The starting design was an antibody Fv set against an AraC-type arabinose-binding/dimerisation domain-containing protein. All structures and binding effects described here were computed, not measured.

Target sequence: MPIPIIRLYTGDDGESHFEQTTIETEPHGDVVIMSGLQDCHEVQFAETASGGGYDWHNAPRRQYVITLTGTLEFTNRTGDTQLIRPGDILLAEDTTGGGHKWKLVDDQPWRRCYVHLESD

Starting design: VH: QVQLQQSGPRLVRPSQTLSLTCAISGDSNSNSRIYLSWIRQSPSRGLEWLGRTYYSSKWTDDYAVSVKSRITVNPDTSRNQFTLQLNSVTPEDTALYYCARSDLYLPEGPDYFQYWGQGTLVTVSS VL: QSALTQPASVSGSPGQSITISCTGTSSEGVYIQIVSWYQQHPDKAPKVLLYENDKRPSGVSSRFSGSKSGNTASLTISGLQAEDQADYHCSSEADATTYVFGGGTKLTVL

Structure prediction before any mutation:
Amino acid sequence: MPIPIIRLYTGDDGESHFEQTTIETEPHGDVVIMSGLQDCHEVQFAETASGGGYDWHNAPRRQYVITLTGTLEFTNRTGDTQLIRPGDILLAEDTTGGGHKWKLVDDQPWRRCYVHLESD
Amino acid sequence: QVQLQQSGPRLVRPSQTLSLTCAISGDSNSNSRIYLSWIRQSPSRGLEWLGRTYYSSKWTDDYAVSVKSRITVNPDTSRNQFTLQLNSVTPEDTALYYCARSDLYLPEGPDYFQYWGQGTLVTVSS
Amino acid sequence: QSALTQPASVSGSPGQSITISCTGTSSEGVYIQIVSWYQQHPDKAPKVLLYENDKRPSGVSSRFSGSKSGNTASLTISGLQAEDQADYHCSSEADATTYVFGGGTKLTVL
């Protein structure tokens, strides 16, 4: 069974888009699935207090954002929204274009892990 | 407290390379990423960001499209300095040059220019 | 041509409030992102006044405030004082790796 992720990228229209997709995996034995190995540069943890948000910006680089606590609403310039919940994996790739913003929508802090990837 | 001190020649002839140095003193003692930038100012174009360097596994550079083919920003960690090198200058490169430093306060960016050097007026003329 | 448009000059009398705008160029398709503001006195380097649209670094007076609506950011100076006479610059991220500045605004205190 593949591992679900949300992909945030800049489309041909210059705007950020949300795509429901997956990390490809292969079975190893009866009870394990694994992806291939992927190179990364740095890992960074952060926490933003409840009620926090961040105005329009681009992803600073291609990265995974793994949410541990908190529920967020991400918004693109065309008005689409995407909820991000604990356990969700976001692949953020919108390093150009109109960008996105986000805000916390529950009463928990947003605790997350960033995994900095190579450019695709 | 972080302070930036600039040095370098104030007159450069056309077609030569403009070279400036920014010495960093003091420490904000942060684990944050540090961006080291060059910005110039002229009456006709106002403030213009030229480029930056920063360490992330290796030294990484980002340059403004307008100067990308001619610019290099180099760190010198042994002297706690960084330099600007702008090749093939013309009189249109005459400007007041600033170095600047940003200590990132959020992983999402964007940063702001927290610390500025005193400025070096560089004239490009025969 | 600057990607961010500011008025070339503004003026006000001591005690008044003034507002300086910073607008993305919609005909160029330039969106304004998170904005920082810098104050620059004559013959001095710029100094950060606001970051993240409306946040003040330590030591910056609460007379300086910021807001952002649509494609326009605003710097408001209340209780105008003689020492506020300076140039004011906005900046925004152009993309993940590049920055743009507004053309600058000269504030004259009458």

Binder residues carry a VH or VL label, and unlabelled residues are the target's. Numbering runs sequentially along each chain, without an antibody scheme.

CDR-H3 lay against Y54 and reached the target's strands, where VH E108 paired with R112. VH R33 and VH S56 met E42. CDR-L1 followed the loop from Y54 to N58 and also touched E15 and R77, while CDR-L2 met Y54 and D55. CDR-L3 rested on P60, T95 and T96.

## Design 1: VH P107L and VH E108T

In CDR-H3, VH P107 had rested on A46 and Y114, while VH E108 touched Y54 and W102, paired with R112 and hydrogen-bonded to Y114. The variant's predicted affinity was far lower than the starting design's, and both edits were dropped. The leucine lay on Q44 and H116 instead, and the threonine merely touched Y114. Losing the glutamate's charge and reach probably hurt, though the proline edit may have too.

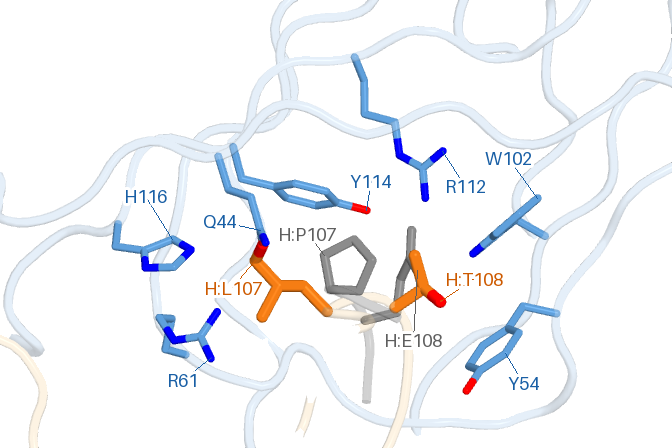
VH E108T and VH P107L near Y54, R112 and Y114, with old side chains gray, new ones orange and target residues blue. The close-ups each come from a single predicted structure, whose polar contacts are dashed; a bond that most other predictions lack is treated as absent in the text.

## Design 2: VL A94Y and VL D95R

In CDR-L3, VL A94 had grazed N58 and VL D95 had leaned on T96. For this pair, the predicted outcome was a large loss of affinity, so neither was kept. The tyrosine found no stable partner, the arginine only brushed T95, and VL Y31 lost E15. Two bulky side chains may have unsettled the loop's fit.

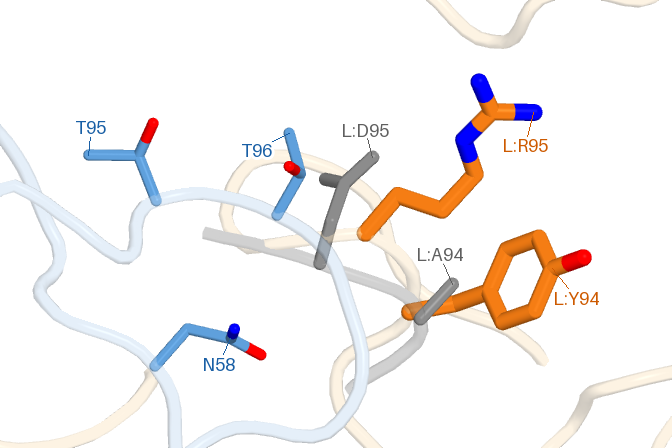
VL D95R and VL A94Y with N58, T95 and T96.

## Design 3: VH T60R and VL E93Y

VH T60 in CDR-H2 had made no lasting contact, and VL E93 in CDR-L3 had skimmed H57 and N58. When these edits were applied, binding was predicted to strengthen, making this the best design so far. The arginine lay against H41, hydrogen-bonded to it and formed a salt bridge with E118, while the tyrosine held no contact. A long cation reaching an unused acid seemed the likelier cause, but neither edit was tested alone.

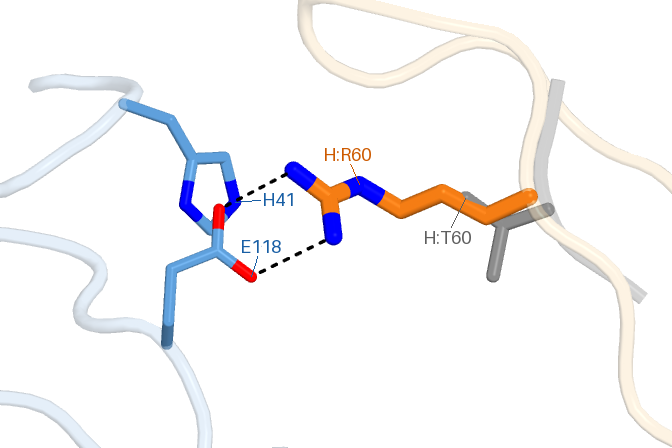
VH T60R with H41 and E118.

## Design 4: VH R60P, VH P107Y and VL Q33F

VH R60 had held H41 and E118, and VH P107 had touched A46 and Y114. VL Q33 in CDR-L1 had lain on W56 and H57, hydrogen-bonding to N58 and the backbones of H57 and G97. Built from the best design so far, this variant was modelled as much the weaker binder and was discarded. VH P60 lost both partners, VH Y107 met Q44 and Y114, and VL F33 packed without hydrogen bonds. Lost polar contacts and added bulk were both plausible causes.

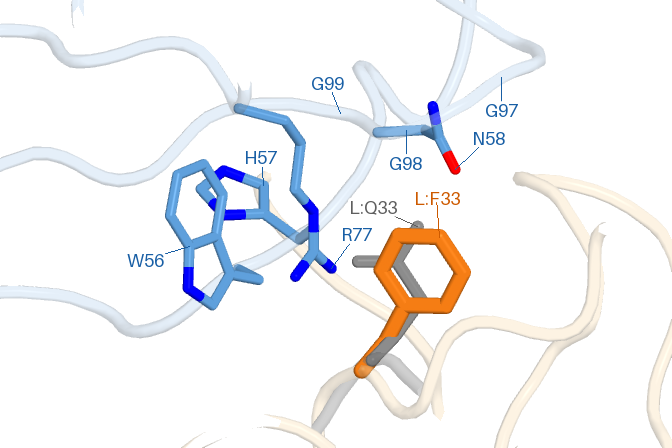
VL Q33F among W56, H57, N58 and G98.

## Design 5: VL E52M

VL E52 in CDR-L2 had sat against Y54. Predicted affinity was about the same as for the best design so far, and the edit was not adopted. Methionine touched the same ring, suggesting that the contact did not need a charge.

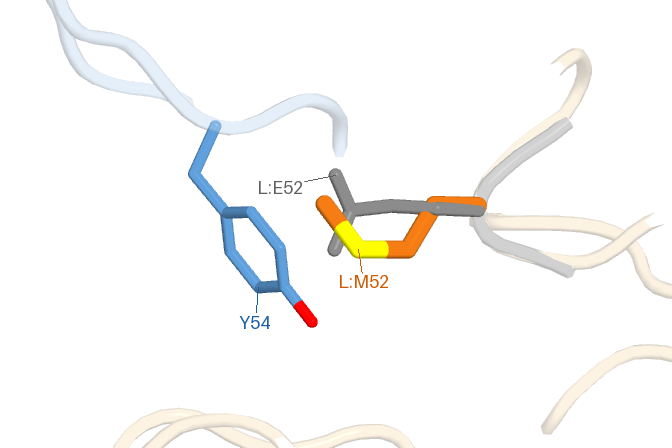
VL E52M beside Y54.

## Design 6: VH P110V and VL A96Y

VH P110 in CDR-H3 had touched Y54. VL A96 in CDR-L3 had nestled against P60 and T95, sharing a backbone hydrogen bond with T95. The predicted outcome was a loss of affinity, and both edits were dropped. The valine made a backbone hydrogen bond to Y54 as VH G109 lost its own, and the tyrosine kept only P60. Its ring may have been too large to let the backbone approach T95.

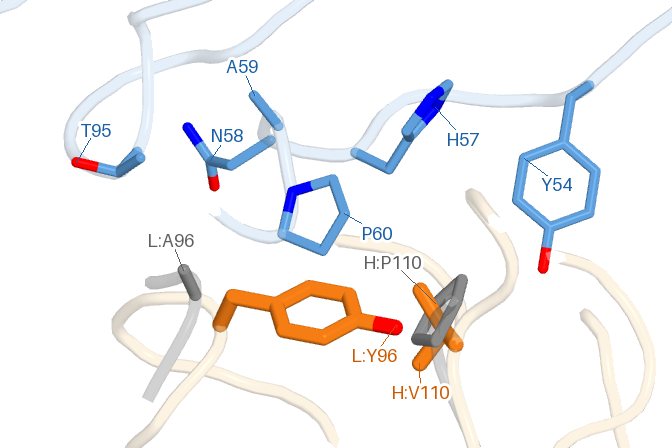
VL A96Y and VH P110V with Y54, P60 and T95.

## Design 7: VH L106H

VH L106 in CDR-H3 had rested on Y54. With histidine there, binding was expected to strengthen, and the edit joined the best design so far. The histidine still lay on Y54, while nearby VH E108 gained hydrogen bonds to H57 and W102. The flat, polar ring may have suited the tyrosine and helped the loop seat its glutamate.

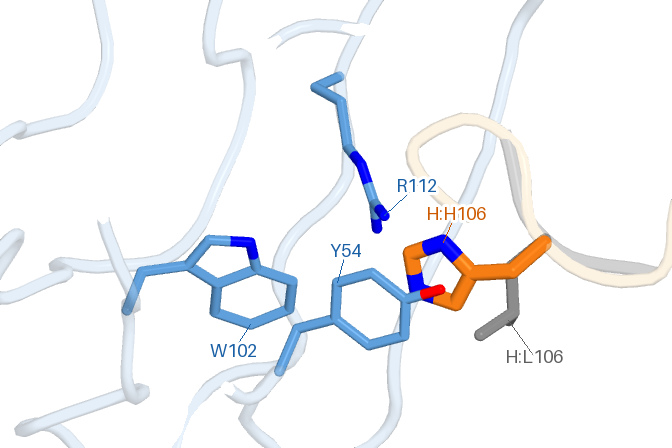
VH L106H with Y54, W102 and R112.

## Design 8: VH G109E and VL Y93F

VH G109 in CDR-H3 had made a backbone hydrogen bond to Y54, and VL Y93 had just grazed H57. The variant was computed to bind about as well as the best design so far, which stayed in place. The glutamate traded the Y54 bond for contact with P60 and a salt bridge to R61, and the phenylalanine had no stable partner. VL Q33 lost two hydrogen bonds, so gains and losses may have cancelled.

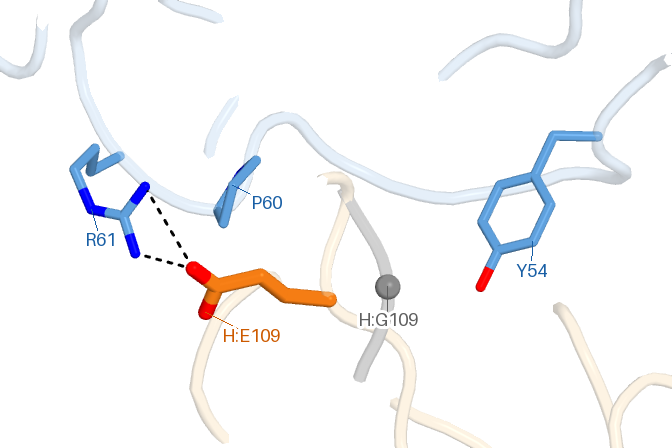
VH G109E with Y54, P60 and R61.

## Design 9: VL D95I

VL D95, which had touched T96, was now edited alone. Predicted affinity was lower than for the best design so far, so aspartate stayed. Isoleucine made no lasting contact, and neighbouring VL A96 lost both P60 and its backbone bond to T95. A branched hydrophobic residue probably fitted this polar loop poorly and displaced its neighbour.

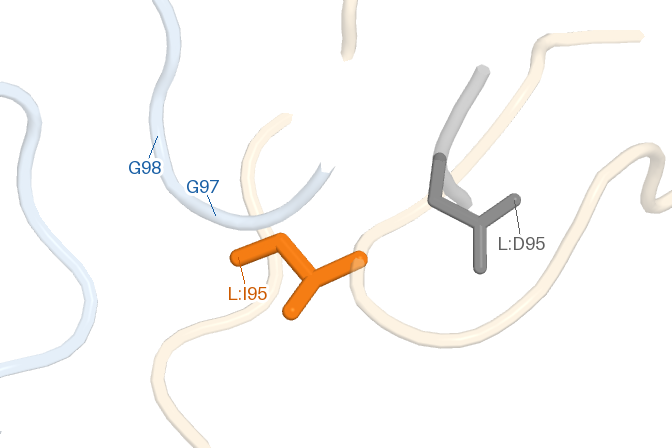
VL D95I near G97 and G98, with the old binder laid onto the new pose.

## Design 10: VH S56L

VH S56 in CDR-H2 had hydrogen-bonded to H41 and E42. The prediction for this edit was a loss of affinity, and serine was retained. Leucine touched both residues but had no hydroxyl to offer them. Nonpolar packing apparently could not replace hydrogen bonds to a histidine and a carboxylate.

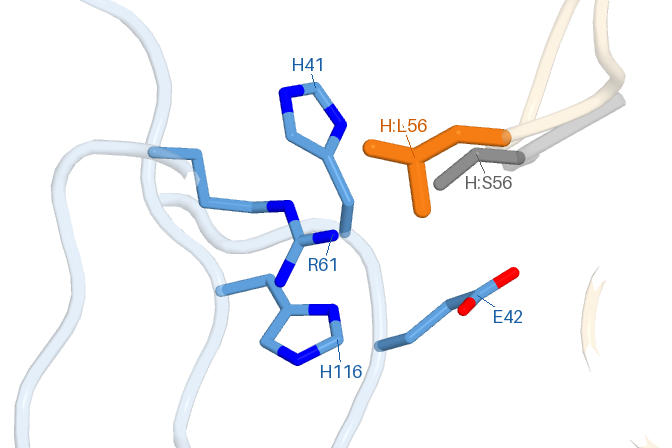
VH S56L beside H41 and E42.

## Design 11: VL Q33M

VL Q33 had lain on W56 and H57, hydrogen-bonding to N58, R77 and the H57 backbone. With methionine in its place, binding was expected to remain about unchanged, and the edit was left out. Methionine covered W56, H57 and G98 without those bonds, so flexible hydrophobic packing may have made up for them.

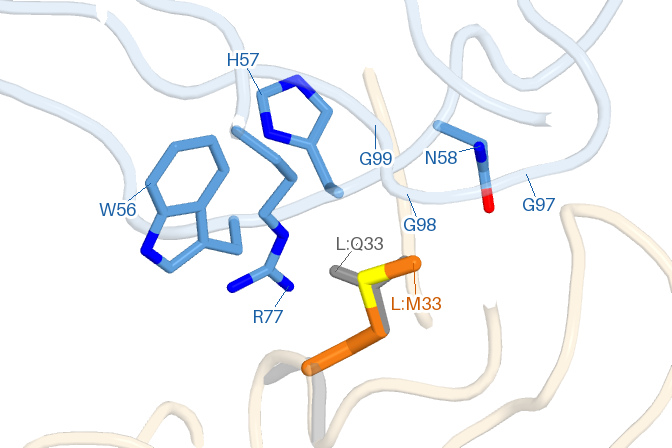
VL Q33M among W56, H57, R77 and G98.

## Design 12: VL D95N

This edit removed the charge from VL D95, which had rested on T96. Built from the best design so far, the variant was modelled as neither clearly stronger nor weaker and was not carried forward. Asparagine kept T96 and added a hydrogen bond to the G97 backbone. Set beside isoleucine and arginine, it suggested that small size and polarity mattered more than negative charge.

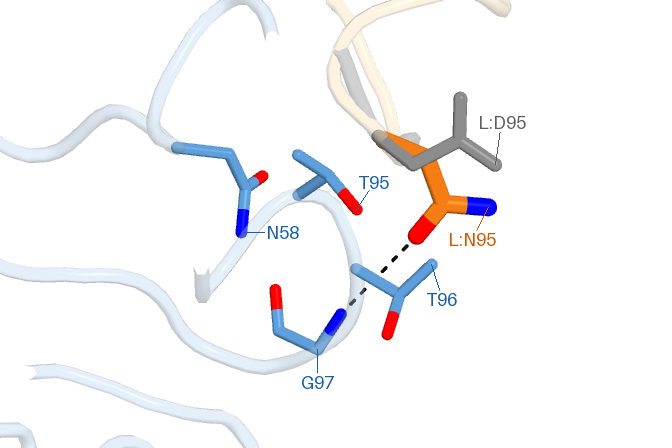
VL D95N with T95, T96 and G97.

## Design 13: VH R60F and VH P107Q

VH R60 had engaged H41 and E118, and VH P107 had sat on A46 and Y114. Predicted affinity fell far below that of the best design so far, and neither edit was kept. Phenylalanine retained only the packing on H41. Glutamine touched Y114 and hydrogen-bonded to Q44 and H116, but CDR-L1 lost contacts with E15 and R77. The new bonds perhaps could not repay the lost salt bridge and proline rigidity.

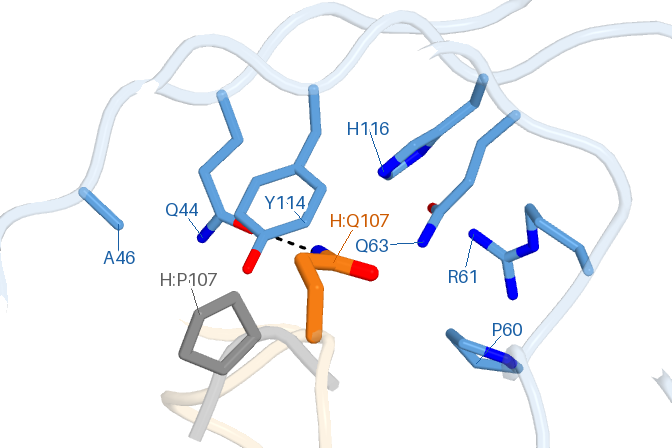
VH P107Q with Q44, A46, Y114 and H116.

## Design 14: VH S56T, VH E108Y and VL I34M

VH S56 had bonded to H41 and E42, and VH E108 had engaged Y54, H57, W102, R112 and Y114. VL I34 in CDR-L1 had touched Y54 and D55 and paired backbones with W56. The predicted outcome was a large loss of affinity, and all three edits were dropped. Threonine kept only E42, tyrosine packed widely but gave up the R112 salt bridge, and methionine lost the W56 bond. Each edit removed a polar interaction, so any could have contributed.

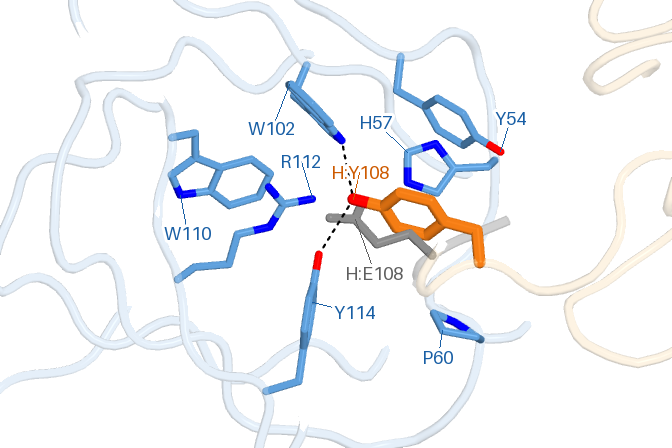
VH E108Y among Y54, W102, R112 and Y114.

## Design 15: VL Y31R, VL I32L and VL I34L

In CDR-L1, VL Y31 had hydrogen-bonded to E15 and lain against E15, R77 and G98. VL I32 had made a backbone bond to R77, and VL I34 had held Y54, D55 and W56. When these edits were applied, binding was predicted to strengthen, giving a new best design so far. The arginine formed a salt bridge with E15, and both leucines preserved the earlier contacts. The charge pair was a plausible but unisolated cause, and the gain came even though VH E108 lost its bridge to R112.

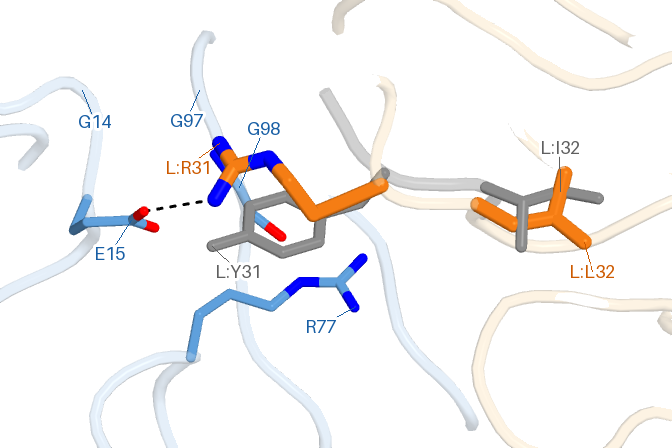
VL Y31R and VL I32L with E15, R77 and G98.

## Design 16: VH R60H and VL L34M

VH R60 had touched H41 and paired with E118, while VL L34 had held Y54, D55 and the W56 backbone. Built from the best design so far, this variant was the weaker binder in the prediction and was set aside. Histidine made no stable contact, probably lacking arginine's reach and charge. Methionine added H57 but again lost the W56 bond, so either edit could have been responsible.

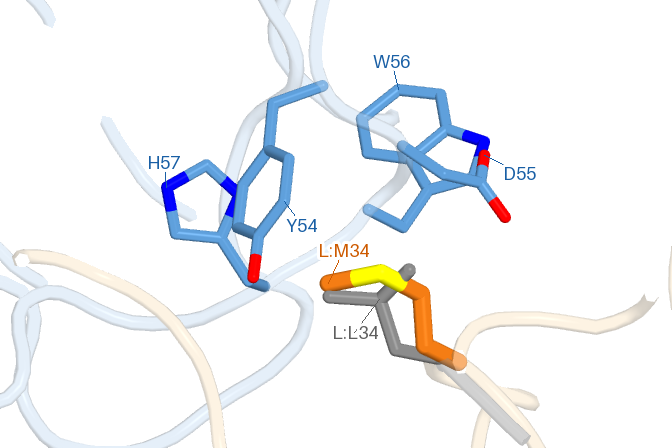
VL L34M along Y54, D55, W56 and H57.

## The final design and what the predictions favor

Design 15 was the best overall, with far better predicted binding than the start. It carried VH T60R, VH L106H, VL Y31R, VL I32L, VL I34L and VL E93Y.

Final design: VH: QVQLQQSGPRLVRPSQTLSLTCAISGDSNSNSRIYLSWIRQSPSRGLEWLGRTYYSSKWRDDYAVSVKSRITVNPDTSRNQFTLQLNSVTPEDTALYYCARSDLYHPEGPDYFQYWGQGTLVTVSS VL: QSALTQPASVSGSPGQSITISCTGTSSEGVRLQLVSWYQQHPDKAPKVLLYENDKRPSGVSSRFSGSKSGNTASLTISGLQAEDQADYHCSSYADATTYVFGGGTKLTVL

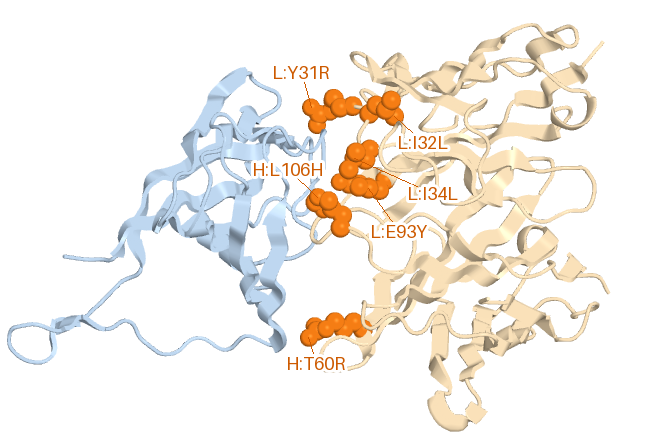
The final complex, with the target pale blue, the binder pale orange and side chains that differ from the start as orange spheres.

In CDR-H3, the predictions favored histidine at VH 106 against Y54, proline at VH 107 against Y114, and glutamate at VH 108 bonding to H57, W102 and Y114. Around these, they favored a small hydroxyl at VH 56 for H41 and E42, and arginines at VH 60 and VL 31 for E118 and E15. Leucine at VL 34 and alanine at VL 96 preserved backbone pairing with W56 and T95, and VL 95 suited a small polar residue. VL 33 and VL 52 tolerated methionine without benefit.

The clearest things to avoid were branched hydrophobic residues at VH 56 and VL 95. Replacing VH R60, VH P107 or VH E108, or placing methionine at VL 34 or tyrosine at VL 96, also went with weaker predicted binding, though that evidence, like the case for both arginines, came only from combined edits.